# Editing a nanobody against a YlxR family protein

The target is a YlxR family protein from an Oscillospiraceae bacterium.

Target sequence: MKPQRMCVVCREMKEKDQLVRVVKTKESVAIDPTLRASGRGAYVCKSAECIKNAQKRGALERSFSMKISPEIYSALEAMVSDAE

Starting nanobody, numbered sequentially along the chain: QVQLQESGGGLVQAGGSLRLSCAASGGTSSILWIAWFRQAPGKAREFAAGILWVGDITDYEDSVKGRFTISRDNAKNTMYLQMNSLKPEDTAVYYCAASVMYDLAIRRRTDFYDYWGKGTQVTVSS

Co-folded model of the target and the binder:
């Protein structure tokens, strides 16, 4: 059985290849598909719907207690548009 | 592992143009962000331009804005740097670099990048 993580938006458990990890490090927020960067991670489905809802609901902002640049959400959208 | 190979460097007169290419091979689907750095004689390697591997997000260092255009052709796994209105101060070894991560705050730092090419020389004569 492959390890699963919960999407912070839809709150469903998904296999890691269905999710993208966003990690908060000391002074930045990064998109980390390797799952190896140190820091607090939040997971979002590789889905345009979940990513748009993450932005609308401020899911990453709440997970990290900080403002999240719109460019992070744009990069996430670009990743799933290619993968779809 | 990802491998990067630069080409297109050479000697050009001031005001001229060059187009650099960076061919990526190996696990290229792992790349998120790819960029050009340059190192002038006696100076540190510095960010010039970067682009999201899939998508439209770009970043340009101020001294190259409006003169350089970064692009990519994912069918060929190749990134390009179109350099116009070249100046003698653009003379440098140009390096292609790629990261498996995307990070808005540190994407201009050399330690953000996982893979590097060997570089291609660009010389702009007066």
């Amino acid at each position: 059985m492959k390890p699963q993580r919960m999407c912070v938006v839809c709150r469903e458990m998904k296999e890691k290849d269905q999710l993208v990890r966003v990690v908060k490090t000391k002074e930045s927020v990064a998109i980390d598909p390797t799952l190896r960067a140190s820091g607090r991670g939040a997971y979002v489905c590789k889905s345009a719907e979940c990513i748009k809802n993450a932005q609308k609901r401020g899911a990453l902002e709440r997970s990290f207690s900080m403002k999240i640049s719109p460019e992070i959400y744009s990069a996430l959208e670009a990743m799933v548009s290619d993968a779809e | 592992q990802v491998q990067l190979q630069e080409s297109g460097g050479g000697l050009v007169q001031a005001g001229g143009s060059l187009r650099l290419s960076c061919a990526a091979s190996g696990g290229t689907s792992s790349i998120l962000w790819i960029a050009w750095f340059r190192q002038a004689p006696g100076k540190a390697r510095e960010f010039a331009a970067g682009i999201l591997w899939v998508g439209d997000i770009t970043d340009y260092e101020d001294s190259v804005k409006g003169r350089f255009t970064i692009s990519r052709d994912n069918a060929k796994n190749t990134m390009y740097l179109q350099m116009n209105s070249l100046k003698p101060e653009d003379t440098a070894v140009y390096y292609c670099a790629a990261s498996v991560m995307y990070d808005l705050a540190i994407r201009r730092r050399t330690d953000f990048y996982d893979y590097w090419g060997k570089g291609t020389q660009v010389t702009v004569s007066s």

All structures and outcomes here are computed predictions, not measurements.

## Candidate 1: Y102F

What Y102F in CDR3 produces is essentially unaltered predicted binding. Both residues form a backbone-to-backbone hydrogen bond with target I31 and rest against target I31, I72 and A75. Phenylalanine gives up the hydrogen bond to target E71, so the hydroxyl appears dispensable. The starting design remains the template.

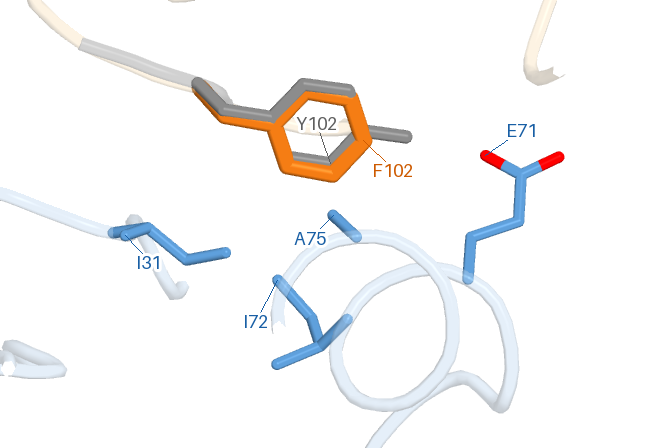
Y102F beside target I31, E71, I72 and A75, with the old side chain gray, the new one orange and target residues blue. Dashes in these pictures mark polar contacts in a single prediction; the text follows the consensus of the predictions, so the two can differ.

## Candidate 2: R107V

As far as predicted binding goes, R107V in CDR3 is severely detrimental. The arginine forms a salt bridge with E71 on a target helix, which a short, uncharged valine cannot supply. The candidate has no reliably modelled binding position, suggesting that this charge pair helps anchor the loop. R107 stays.

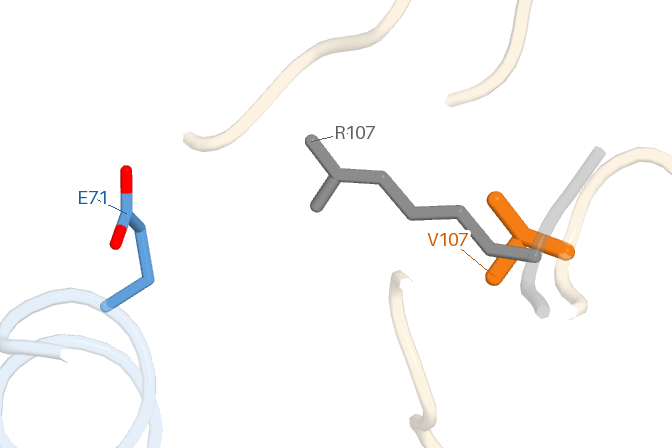
R107V with target E71.

## Candidate 3: V54Y

Status of V54Y in CDR2: predicted affinity roughly retained from the template. Tyrosine lies against target D82 just as valine does, and the larger ring finds no additional partner. The position seems to accept bulk without rewarding it, and the template keeps V54.

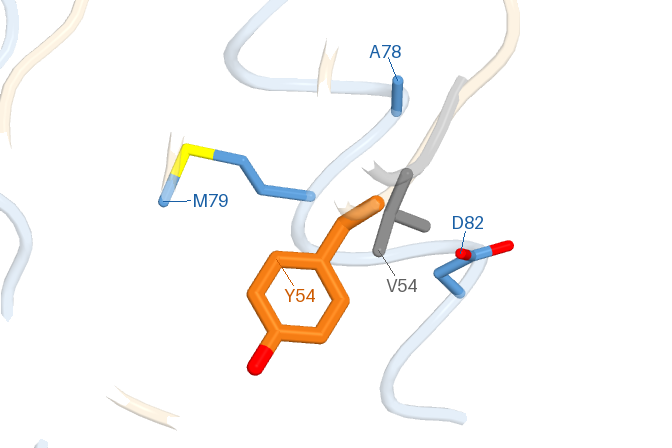
V54Y with target A78, M79 and D82.

## Candidate 4: L104P

What L104P in CDR3 produces is tighter predicted binding. Leucine touches target E71, while proline reaches both E71 and the nonpolar I72, although binder I57 loses its own contact with E71. The compact ring may fit the helix better, and its restricted backbone may steady the loop. This candidate becomes the template.

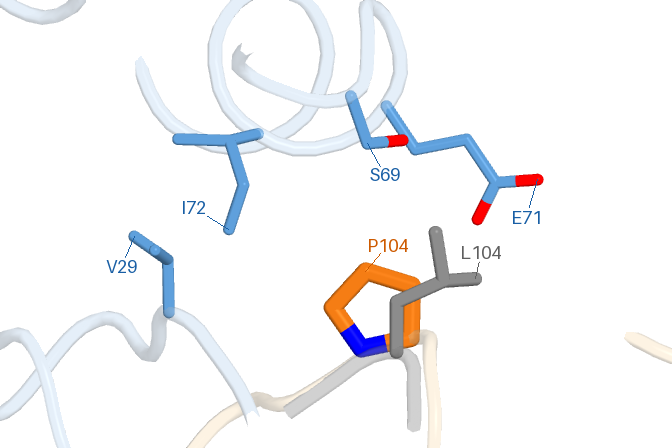
L104P with target V29, S69, E71 and I72.

## Candidate 5: L52V and G55N

For modelled binding, the CDR2 pair L52V and G55N is strongly detrimental. L52 only grazes target A75 and A78, and the shorter valine keeps no consistent contact. G55 brushes target A78 and D82, whereas asparagine settles against A78. Lost reach at 52 or lost glycine flexibility at 55 could be responsible, but the two cannot be separated. Neither edit is kept.

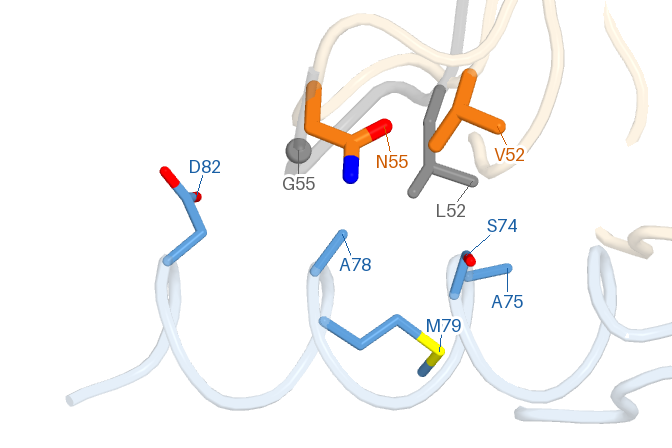
L52V and G55N with target S74, A75, A78, M79 and D82.

## Candidate 6: Y102F with P104 in place

Status of Y102F on the P104 template: predicted affinity greatly improved. In this setting tyrosine lies against target I31 and A75 and hydrogen-bonds to E71. Phenylalanine trades that side-chain bond for packing against E71 and I72, while retaining I31, A75 and the backbone bond.

The same edit is neutral in candidate 1, so its value depends on the neighboring proline. Plausibly, P104 holds the loop where a ring without a hydroxyl seats better between the target's strand and helix. The template now carries F102 and P104.

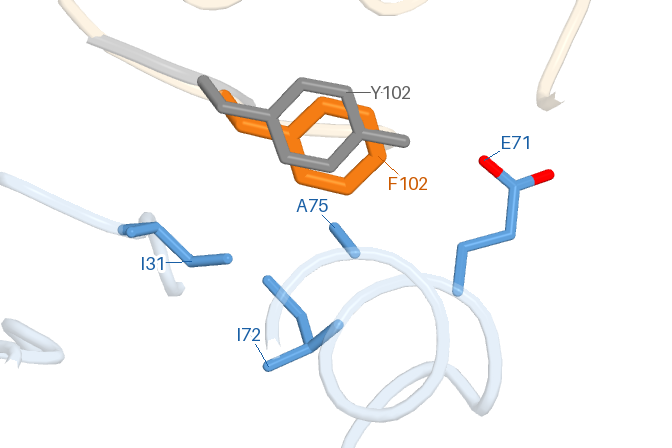
Y102F with target I31, E71, I72 and A75.

## Candidate 7: F102W

What F102W produces is much weaker predicted binding. Tryptophan keeps the backbone bond and the same target partners, I31, E71, I72 and A75. Binder I57 even gains contact with target A78, and binder framework residue R72 forms a salt bridge with target D82. These contacts do not explain the loss, though the larger ring may fit poorly and shift the nanobody. F102 stays.

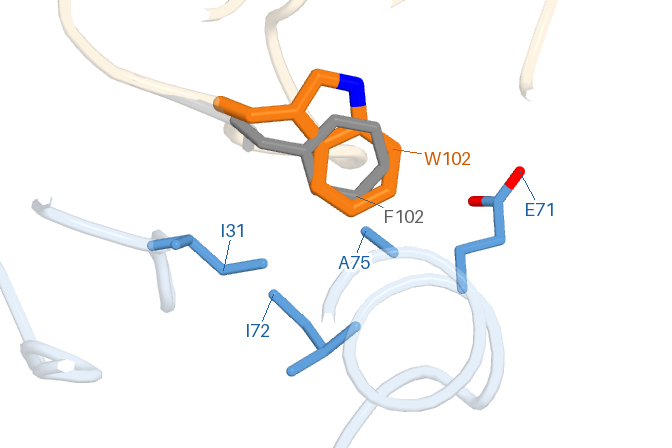
F102W with target I31, E71, I72 and A75.

## Candidate 8: M101L and F102M

As far as computed binding goes, M101L with F102M in CDR3 is detrimental. Leucine preserves the contacts of M101 with target D32 and A37. Methionine at 102 keeps the backbone bond but none of the ring's packing, and binder V54 comes away from target D82. Losing the ring is the likelier cause, although neither edit is tested alone. The template is unchanged.

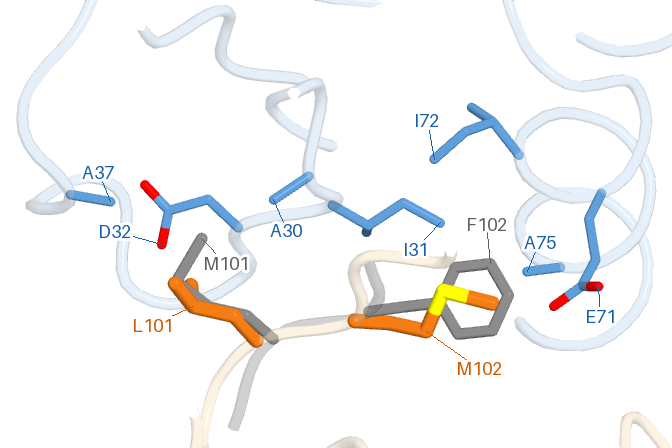
M101L and F102M with target A30, I31, D32, A37, E71, I72 and A75.

## Candidate 9: M101I

Status of M101I: predicted affinity diminished versus the template. Methionine spans D32 and A37 in a target loop, while isoleucine touches only D32. Branching close to the backbone probably denies it the reach that both methionine and leucine have. M101 stays.

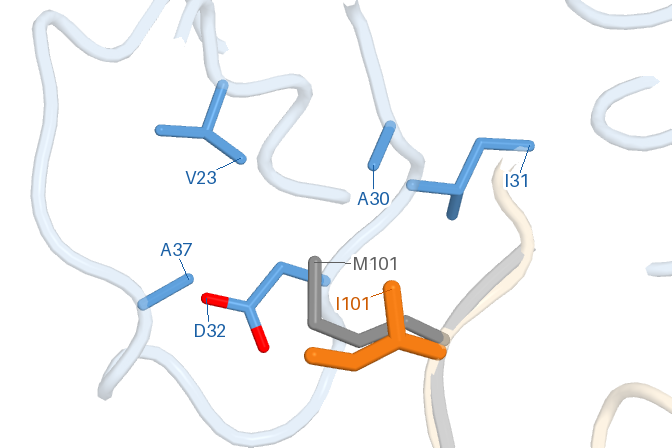
M101I with target V23, A30, I31, D32 and A37.

## Candidate 10: D103E

What D103E in CDR3 produces is little change in predicted binding. Aspartate hydrogen-bonds to target S28 and rests on A30. Glutamate keeps both, adds hydrogen bonds to target T25 and the S28 backbone, and packs against T25. Binder I106 gains contact with target E27, while P104 loses target E71. Either acid seems to suit this polar patch, but the extra bonds bring no net gain, and the template keeps D103.

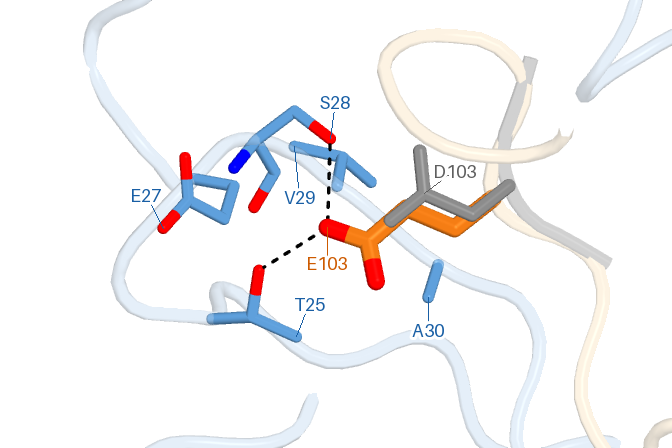
D103E with target T25, E27, S28, V29 and A30.

## Candidate 11: L32M and D103I

For predicted binding, L32M in CDR1 together with D103I is highly detrimental. Methionine covers the same nonpolar target residues as leucine: I31, P33 and M79. Isoleucine still touches target A30 but cannot hydrogen-bond to S28. Binder I57 also loses target A75, and P104 loses target E71. The missing polar group is a plausible cause, though L32M may contribute. Both edits are dropped.

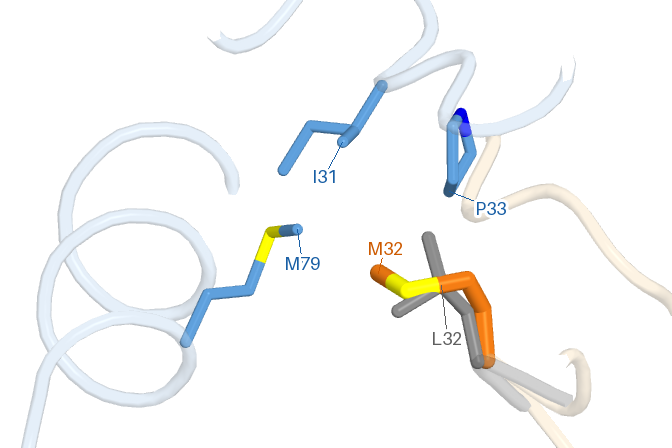
L32M with target I31, P33 and M79.

## Candidate 12: S99A and V100P

Status of S99A with V100P in CDR3: predicted affinity improved over the template. Neither serine nor alanine at 99 has a lasting target contact, and proline at 100 rests on target T34 as valine does. The contacts therefore leave the gain unexplained. The pair may help hold CDR3 in its bound shape, but neither edit can be credited alone. Both enter the template.

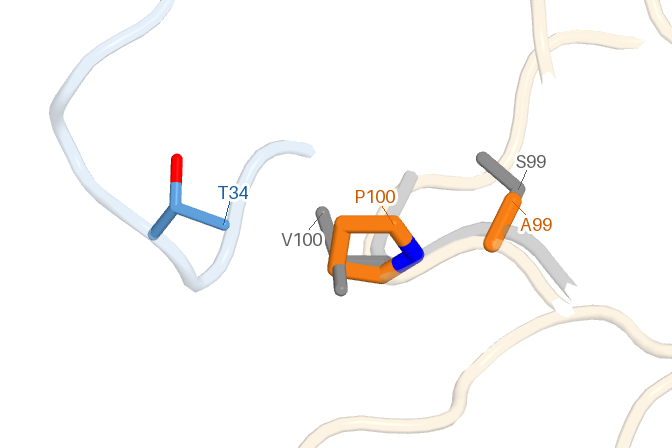
S99A and V100P with target T34.

## Candidate 13: I57F and D103L

What I57F in CDR2 and D103L produce together is far weaker predicted binding. Isoleucine at 57 sits on target S74 and A75, whereas phenylalanine contacts E71 and S74. Leucine at 103 keeps target A30 but forfeits the S28 hydrogen bond.

Elsewhere, binder V54 loses target M79, F102 loses target I72, and R109 loses its salt bridge with target E27. Binder D56 also comes near the like-charged target D82. The interface seems to shift broadly, and either edit could be responsible. Neither is kept.

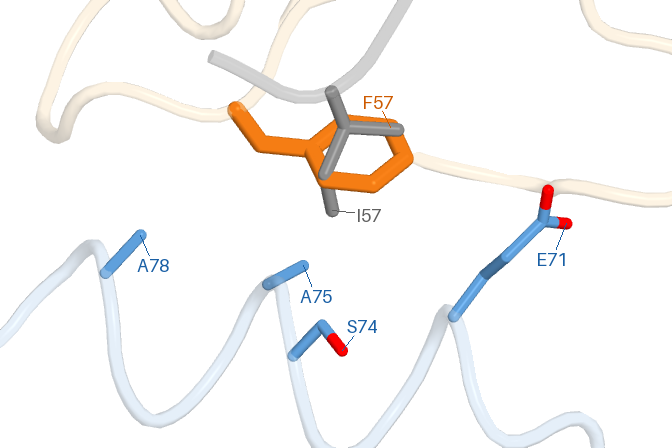
I57F with target E71, S74, A75 and A78.

## Candidate 14: F102A

As far as predicted binding goes, F102A is very detrimental. Alanine retains the backbone bond and contact with target I31 but cannot reach E71, I72 or A75. Binder I57 picks up target E71 without making up the loss. This single edit suggests that the backbone bond is not enough and that the ring's packing against the helix matters greatly. F102 stays.

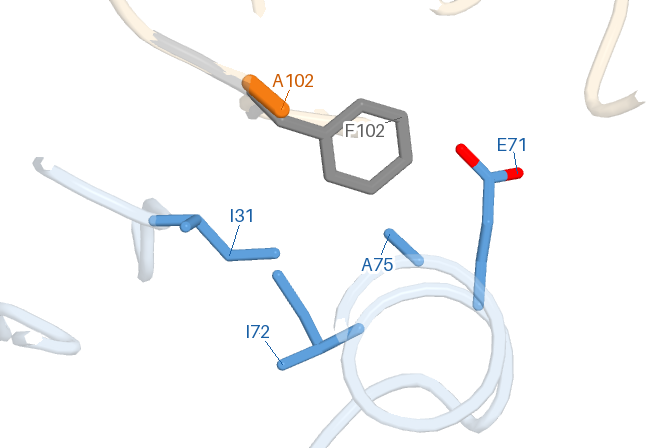
F102A with target I31, E71, I72 and A75.

## Candidate 15: M101R and D103E

Status of M101R with D103E: predicted affinity sharply diminished versus the template. Arginine keeps target D32, loses A37 and brings a positive charge close to target R36. Glutamate maintains the hydrogen bond to target S28 and the contact with A30, while binder P104 again loses target E71. Since D103E alone is neutral on an earlier template, arginine is the likelier culprit, through repulsion and lost packing. Both edits are dropped.

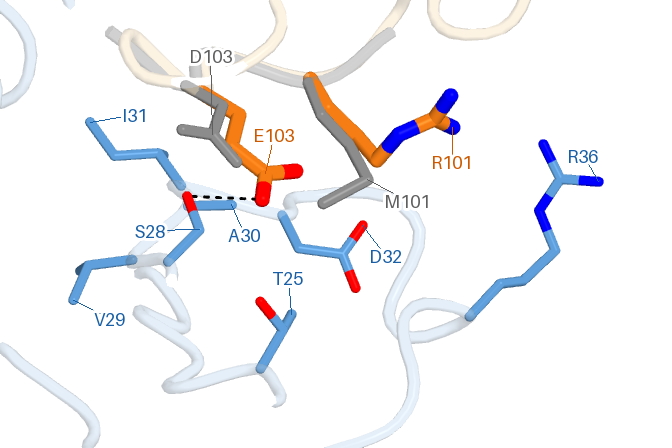
M101R and D103E with target T25, S28, V29, A30, I31, D32 and R36.

## Candidate 16: F102T and R107H

What F102T with R107H produces is much weaker predicted binding. No dependable binding position emerges, so the new contacts are unknown. Threonine lacks the ring that spans target I31, E71, I72 and A75, and the shorter, mostly uncharged histidine is a poor salt-bridge partner for E71. Either change might account for the loss. The template stands.

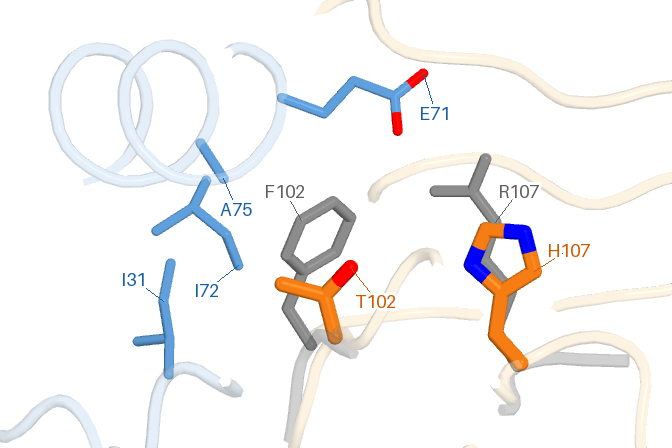
F102T and R107H with target I31, E71, I72 and A75.

## Candidate 17: G55P and F102T

For computed binding, G55P with F102T is heavily detrimental. Again the model cannot place the nanobody with confidence. G55 only skims target A78, but proline could distort the CDR2 backbone, while threonine removes the ring's packing at 102. Their shares of the loss are unknown, and neither is kept.

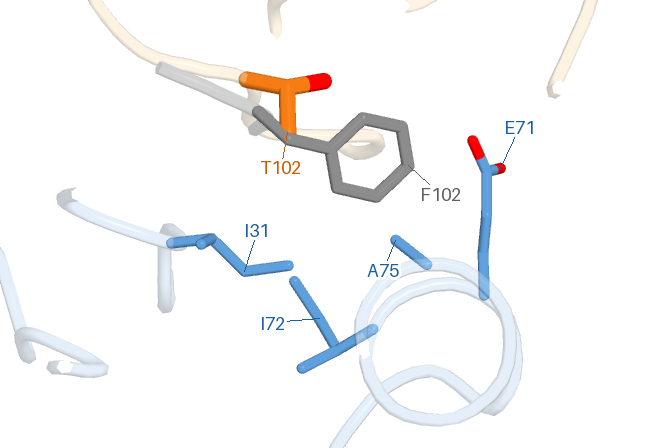
F102T with target I31, E71, I72 and A75.

## The resulting design

The best design overall is candidate 12, carrying S99A, V100P, Y102F and L104P, all in CDR3. Its interface is modelled with confidence, and its predicted binding is far better than that of the starting nanobody.

Final sequence: QVQLQESGGGLVQAGGSLRLSCAASGGTSSILWIAWFRQAPGKAREFAAGILWVGDITDYEDSVKGRFTISRDNAKNTMYLQMNSLKPEDTAVYYCAAAPMFDPAIRRRTDFYDYWGKGTQVTVSS

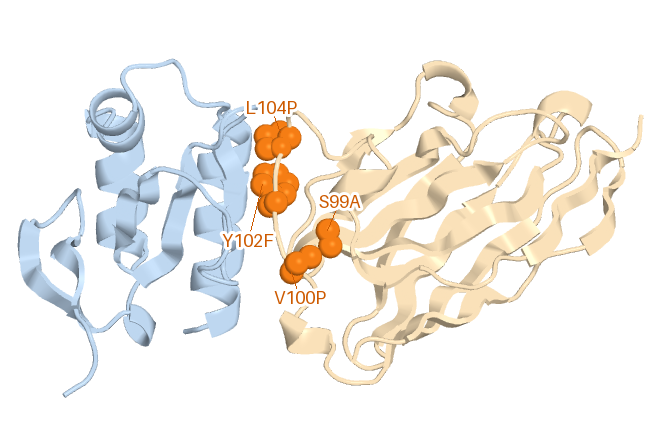
The whole final complex, with the target pale blue, the binder pale orange and side chains that differ from the start as orange spheres.

## What this target wants from a binder

The predictions favor a CDR3 that pairs its backbone with target I31 and sets a phenylalanine at 102 against target I31, E71, I72 and A75. Alanine and tryptophan both do much worse there, and tyrosine falls well behind once P104 is present. They also favor proline at 104 and the combination of A99 and P100, possibly because these shape the loop.

Around that center, the predictions favor arginine at 107 to pair with target E71, an acid at 103 to hydrogen-bond with target S28, and methionine at 101 to reach target D32 and A37. Binder R109 adds a salt bridge with target E27, though it is never edited. Nonpolar binder residues complete the modelled interface, with L32 on target I31, P33 and M79, and L52, V54 and I57 along the target helix from S74 to D82.

The predictions argue against removing the charge at 107 or placing isoleucine at 101. With less certainty, because the evidence comes from paired edits, they disfavor a positive charge near target R36, nonpolar side chains at 103 and replacing G55. Added contacts do not assure better predicted binding, and a neutral edit can be worth revisiting after a neighboring residue changes.